A tyrosine on a loop of the bacterial molybdopterin synthase catalytic subunit stands out in the site considered here, where it meets the β-sheet of a 68-residue minibinder. All structures and binding effects described are computed estimates, and none has been tested experimentally.

Target sequence: MSPPPPNEPSDEDRPEPYCRLYDSPLSLQEVIDQVSGPDHPGQGAVATFTGIVRDHNLGKAVTRLEYQAYPKMVLSTLGKIIRGIEADIPGARVAITHREGVLGVGDLAVVIAASAPHRAEAFEACRRAIEELKREVPIWKKEVSPEGEEWLGMRP

Starting binder: MIEFEEIIKRLLGNVKVSKPALEFEAGDKRIFIFDVEITDGKTYFVVFELDKKDRLLSVRVWEDDDNQ

Co-folded model of the target and the binder:
Amino acid sequence: MSPPPPNEPSDEDRPEPYCRLYDSPLSLQEVIDQVSGPDHPGQGAVATFTGIVRDHNLGKAVTRLEYQAYPKMVLSTLGKIIRGIEADIPGARVAITHREGVLGVGDLAVVIAASAPHRAEAFEACRRAIEELKREVPIWKKEVSPEGEEWLGMRP
Amino acid sequence: MIEFEEIIKRLLGNVKVSKPALEFEAGDKRIFIFDVEITDGKTYFVVFELDKKDRLLSVRVWEDDDNQ
């Protein structure tokens, strides 16, 4: 007879943060799968955020976005955000993917999934993740319109 | 001329400074990102923003919080 599985992972056994930077289309299901399902049996709720490229910003038409980033730095920052949230919110797990390169209208720029035993913690973890990402992640964005190009600075 | 190595050493101490890991122009700014490893194996990222006349607009430092 095999021993029963461990009841709770220790901080030393916690998996590394799941965060990825892609130059191809993002997948919501990929990110959800990192924080829910059979490998996460105690998680009773998942909250998600998707950032979508709009056809309009600050009164101007938008035809595409271009991101510039140093991937190692972005992933380091994303990992720090995830670790901080998981440390502060009991039972929370967070996964984040962000797009790099060239995006068109309707493309997903960012996908976040946060799970927790209960919905309040899942929503809070997800909200913190996107707020901290927008504040801290070093990605520069250029918006392209029929009228020209405009760099918006560090705007992930 | 901006002396990136001198500024980085003032901020981080005894470090070896190589060429920027990334450099690009963003409108009227030039961006330089350095990936700096100090002697205990910890990494810092240093981001410089310059204007078109190479005057320093800002310097920001991030610590790489790796999984140590």

This tyrosine, Tyr70, lies near a target helix bearing Lys72, Met73, Ser76, Lys80 and Arg83, and strands bearing Gln68, Trp140 and Trp151. Substitutions are always in the binder. Each mutant is built from and compared with the incumbent, the best design so far.

## Mutant 1: L22M+N67R

Leu22, on the binder's first strand, rests against target Ala69 and Tyr70; loop residue Asn67 has no stable contact. Predicted binding is unchanged, and the starting design stays. Met22 adds target Gln68, while Arg67 pairs with Glu16 but approaches the like-charged Arg83, so gains and costs may cancel.

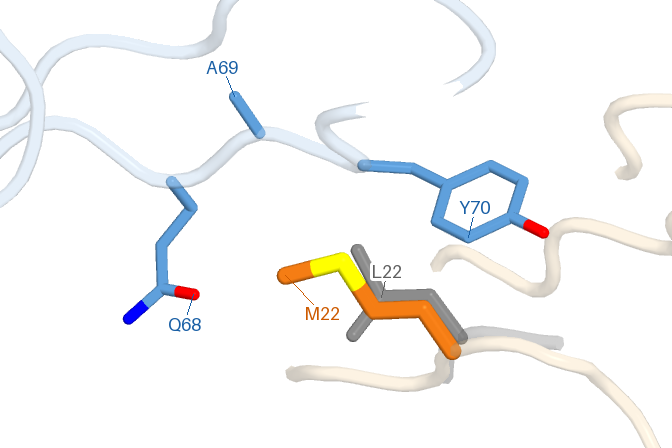
L22M beside target Gln68, Ala69 and Tyr70, with the old side chain gray, the new one orange and target residues blue. Throughout, dashed lines are the polar contacts of just the one model drawn; the text goes by what most predictions agree on, which may be fewer bonds.

## Mutant 2: F45M+D64R

Third-strand Phe45 contacts target Tyr70, Lys72, Met73 and Ser76, and loop residue Asp64 hydrogen-bonds to Ser76. Predicted binding is sharply reduced, and both substitutions are dropped. The mutant cannot be placed reliably on the target; the lost ring, the reversed charge near a basic helix, or both may be responsible.

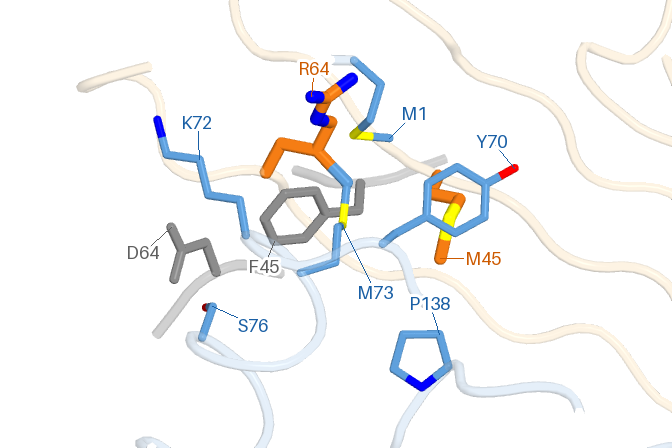
F45M+D64R with target residues including Tyr70, Lys72, Met73 and Ser76.

## Mutant 3: L22Y+D65Y

Leu22 touches target Ala69 and Tyr70, while loop residue Asp65 lies against target Lys80. Predicted binding is improved, making this mutant the incumbent. Both tyrosines keep those contacts. Tyr22 adds hydrogen bonds to target Gln68 and the Ala69 backbone, and the Tyr65 backbone bonds to Ser76. Broader aromatic surfaces plausibly help, though neither substitution can be credited alone.

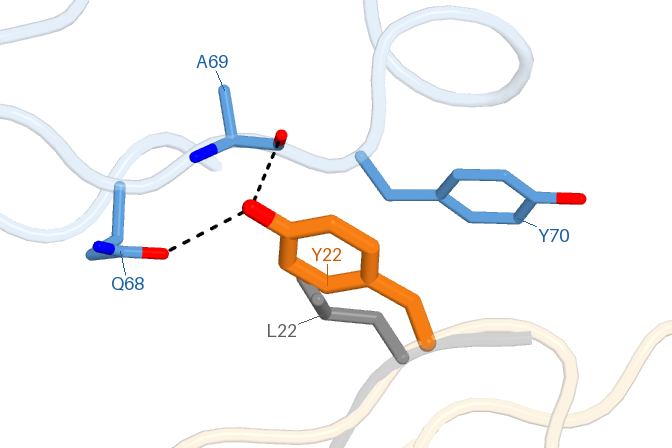
L22Y beside target Gln68, Ala69 and Tyr70.

## Mutant 4: A21G+A26V

On the first strand, Ala21 touches target Tyr70 and Ala26 touches Trp151. The pair reduces predicted binding and is discarded. Gly21 only grazes Tyr70, while Val26 still meets Trp151. The branched valine may fit less comfortably, but the two effects are not separated.

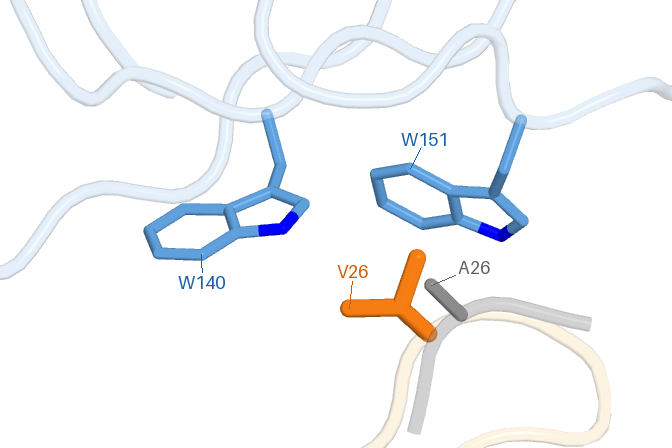
A26V with target Trp140 and Trp151.

## Mutant 5: R60Q+D66N

Fourth-strand Arg60 grazes target Met154; loop residue Asp66 touches Ser76 and forms a salt bridge with Arg83. With predicted binding improved, both substitutions join the incumbent. Gln60 has no lasting contact, and Asn66 keeps Ser76 while hydrogen-bonding to Arg83. These contacts do not readily explain the gain.

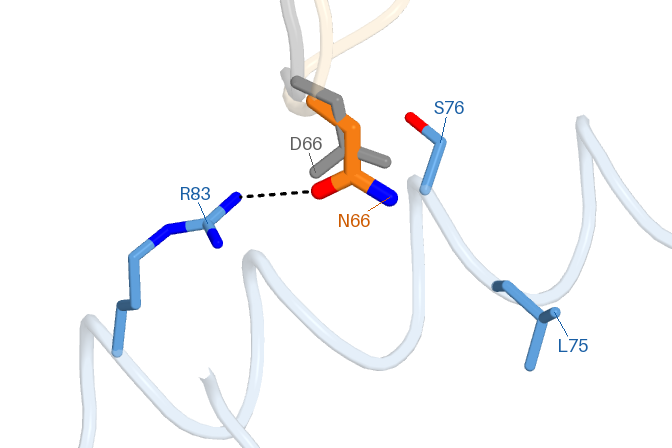
D66N with target Leu75, Ser76 and Arg83.

## Mutant 6: I33L+D35T

On the second strand, Ile33 contacts target Tyr70, Met73 and Trp140. Asp35 lies against Tyr70, hydrogen-bonds to it and forms a salt bridge with Lys72. Predicted binding is greatly reduced, so the incumbent stands. Leu33 no longer reaches Trp140, and Thr35 retains only the hydrogen bond. Poorer packing, the lost charge pair, or both probably account for the drop.

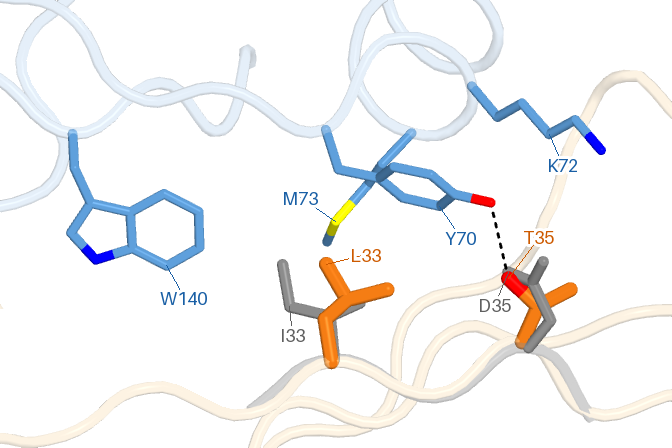
I33L+D35T with target Tyr70, Lys72, Met73 and Trp140.

## Mutant 7: I38L+D40N

Neither second-strand Ile38 nor loop residue Asp40 consistently touches the target. Predicted binding is unchanged, and neither substitution is kept. The replacements also lie outside the interface, which likely explains the result.

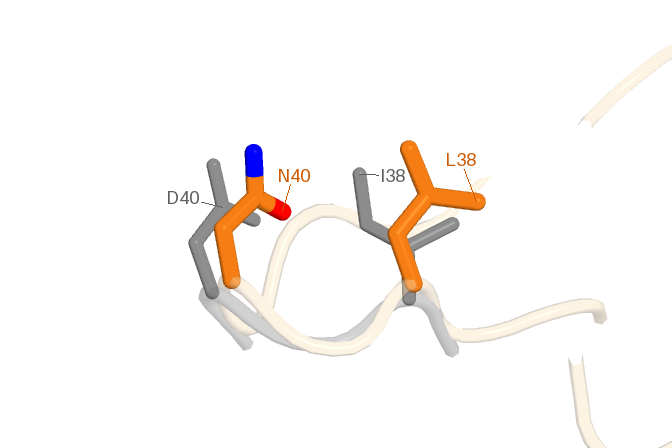
I38L+D40N, with no target residue near enough to draw.

## Mutant 8: E6R+E25K

Glu6, in the binder's helix, has no regular target partner, and first-strand Glu25 just brushes target Trp151. Reversing both charges leaves predicted binding unchanged and the incumbent in place. Arg6 and Lys25 gain no contacts, suggesting that charge matters little here.

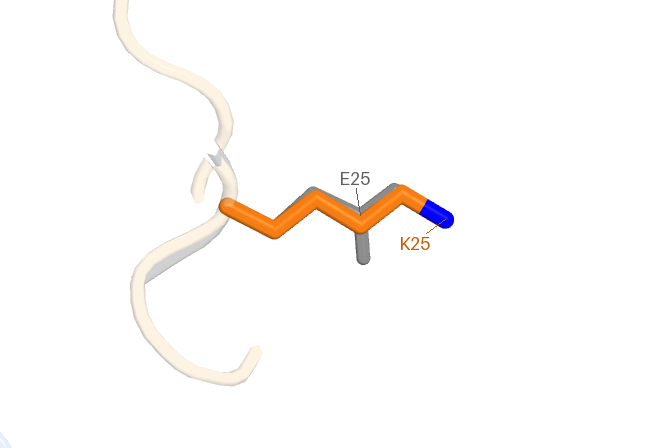
E25K, with no target residue in drawing range.

## Mutant 9: R30T+W62I

Second-strand Arg30 lacks a stable contact, whereas fourth-strand Trp62 meets target Met73, Pro138 and Met154. Predicted binding is unchanged, and the incumbent remains. Thr30 stays unengaged and Ile62 keeps only Pro138, so the tryptophan's wider reach appears dispensable.

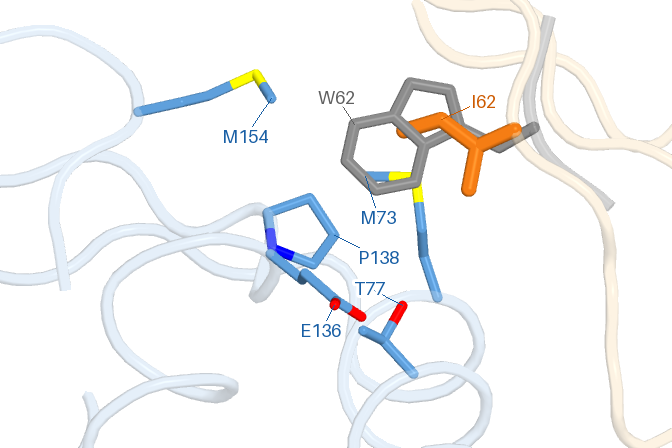
W62I with target residues including Met73, Pro138 and Met154.

## Mutant 10: A21G+F24I

Ala21 touches target Tyr70, and Phe24, on the same strand, lies against Gln68, Trp140 and Trp151. This mutant shows reduced predicted binding and is set aside. Gly21 leaves Tyr70, Ile24 trades Trp151 for Ala69, and binder Val47 loses Trp140. A branched side chain may replace a flat ring poorly among the tryptophans, although the glycine could contribute.

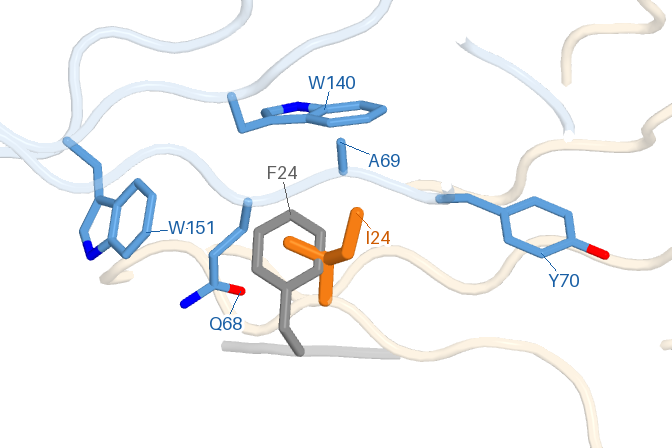
F24I with target Gln68, Ala69, Tyr70, Trp140 and Trp151.

## Mutant 11: K9R+D51S

Helix residue Lys9 and third-strand Asp51 make no persistent target contact. Predicted binding is unchanged, as is the incumbent. Arg9 and Ser51 find no partners either, presumably leaving the interface undisturbed.

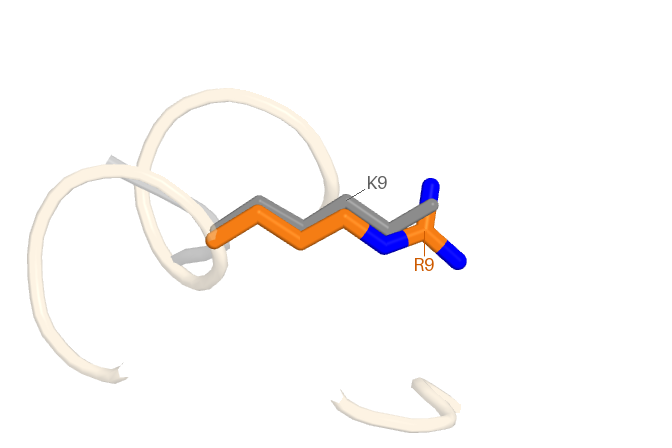
K9R, with no target residue close enough to show.

## Mutant 12: A21G+T43S

Ala21 rests on target Tyr70, while third-strand Thr43 has no stable contact. The pair leaves predicted binding unchanged and is not adopted. Gly21 skims Tyr70, Ser43 remains unengaged, and binder Asn66 shifts its hydrogen bond from Arg83 to the Lys72 backbone. Tolerance of glycine here points to A26V and F24I as the likelier causes of the losses in mutants 4 and 10.

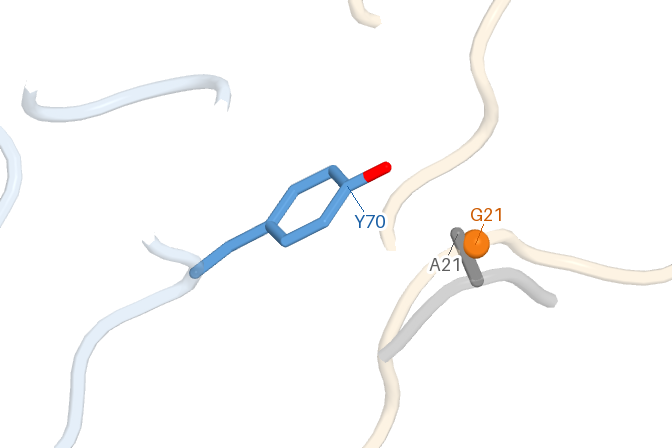
A21G beside target Tyr70.

## Mutant 13: I33F+V47F

Ile33 and third-strand Val47 both contact target Met73 and Trp140, and Ile33 also touches Tyr70. Predicted binding is unchanged; the incumbent holds. The rings preserve these contacts and Phe47 adds target Met154, but binder Trp62 loses Met154 and Phe24 loses Trp151. Extra bulk seems to redistribute packing without net benefit.

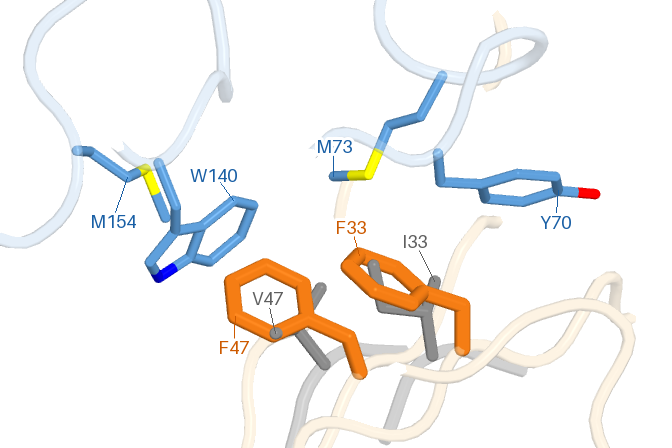
I33F+V47F with target Tyr70, Met73, Trp140 and Met154.

## Mutant 14: F24L+E25W

Phe24 contacts target Gln68, Trp140 and Trp151, while Glu25 scarcely reaches Trp151. Predicted binding is reduced, and the pair is rejected. Leu24 keeps the same partners, Trp25 remains marginal, and binder Tyr22 loses its bond to Gln68. Together with mutant 10, this suggests a preference for a ring at position 24, though neither mutant isolates it.

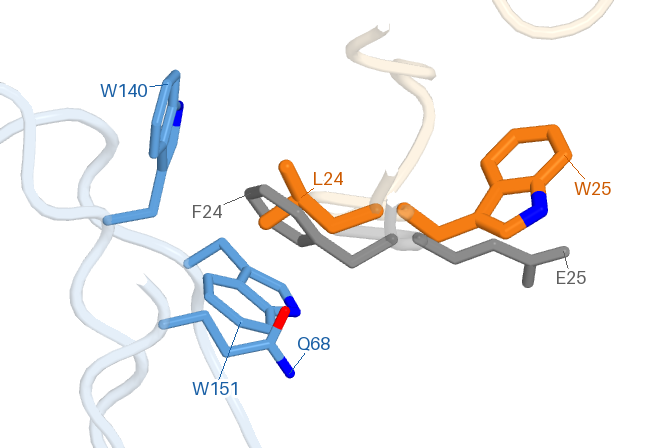
F24L+E25W with target Gln68, Trp140 and Trp151.

## Mutant 15: Y22W+Y65F

Tyr22 lies on target Ala69 and Tyr70 and hydrogen-bonds to Gln68 and the Ala69 backbone. Tyr65 touches target Ser76 and Lys80, its backbone bonding to Ser76 and Arg83. Predicted binding is unchanged, so the tyrosines stay. Trp22 exchanges the Gln68 bond for packing against Gln68 and Trp140; Phe65 keeps Lys80 and the Ser76 bond. Other aromatic residues apparently serve about as well.

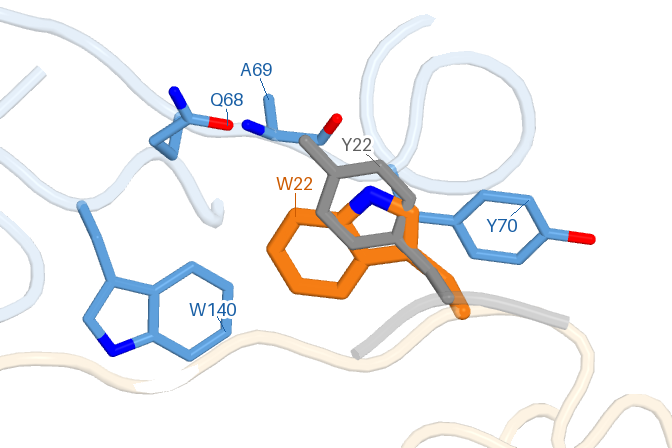
Y22W with target Gln68, Ala69, Tyr70 and Trp140.

## Mutant 16: Y22L+Y65D

Tyr22, beside target Gln68, Ala69 and Tyr70, and Tyr65, beside Ser76, Lys80 and Arg83, revert to their starting residues. Predicted binding is strongly reduced, and the reversion is discarded. Leu22 retains packing without the hydrogen bonds, and Asp65 loses Ser76. This echoes mutant 3 and suggests that at least one of the rings matters.

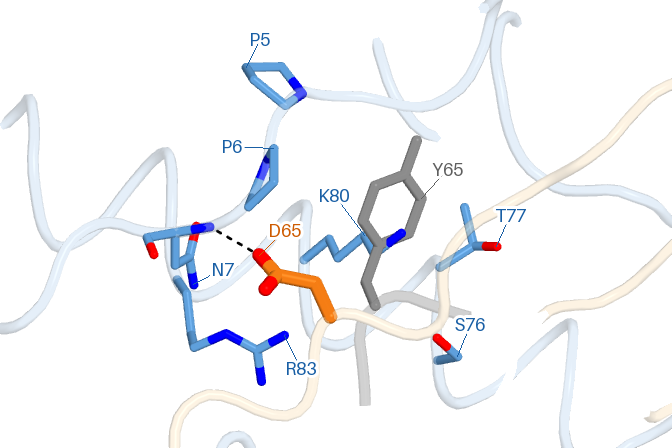
Y65D with target residues including Ser76, Thr77, Lys80 and Arg83.

## Mutant 17: Y22F+Y65F

The hydroxyl groups are removed from Tyr22, which bonds to target Gln68 and Ala69, and Tyr65, which rests on Ser76 and Lys80. Predicted binding is unchanged, and the incumbent is retained. Phe22 contacts Ala69 and Tyr70 without hydrogen bonds, while Phe65 keeps Lys80 and its backbone bonds. The rings therefore seem to matter more than the hydroxyls.

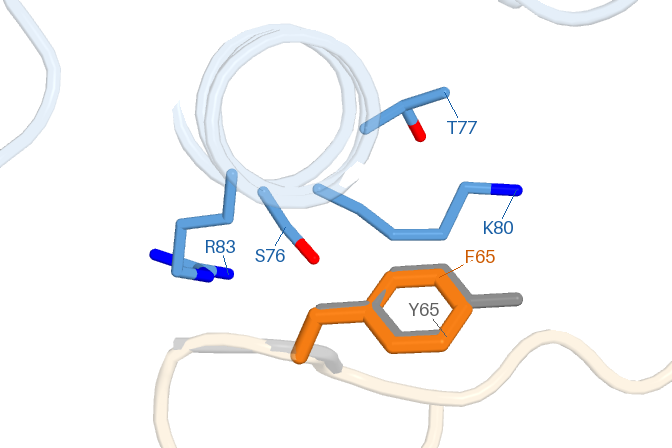
Y65F with target Ser76, Thr77, Lys80 and Arg83.

## Final design and target preferences

The best design is mutant 5, carrying L22Y+R60Q+D65Y+D66N. Its predicted binding is greatly improved over the start, and its interface is modelled with confidence.

Final binder: MIEFEEIIKRLLGNVKVSKPAYEFEAGDKRIFIFDVEITDGKTYFVVFELDKKDRLLSVQVWEDYNNQ

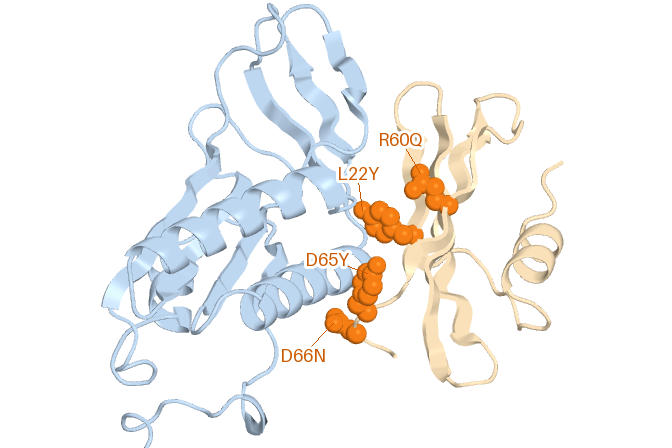
The final complex, with the target pale blue, the binder pale orange and side chains that differ from the start as orange spheres.

The predictions favor a hydrophobic sheet face, formed by binder Phe24, Ile31, Ile33, Phe45 and Val47, covering target Tyr70, Met73, Trp140 and Trp151. Beside it, they favor a small alanine at binder position 26 and an aspartate at 35 paired with target Lys72. Aromatic residues at binder positions 22 and 65, facing the Tyr70 loop and Lys80 respectively, are favored as a pair and need no hydroxyl. Neutral Gln60 and Asn66 are also jointly preferred, for unclear reasons.

The models disfavor returning to leucine and aspartate at 22 and 65, as well as the combinations F45M+D64R and I33L+D35T. Aliphatic residues at 24 and valine at 26 also appear best avoided, although every such assignment is inferred from paired substitutions. Glycine at 21, isoleucine at 62 and phenylalanines at 33 and 47 can be tolerated, while mutants altered only outside the interface bring no predicted gain.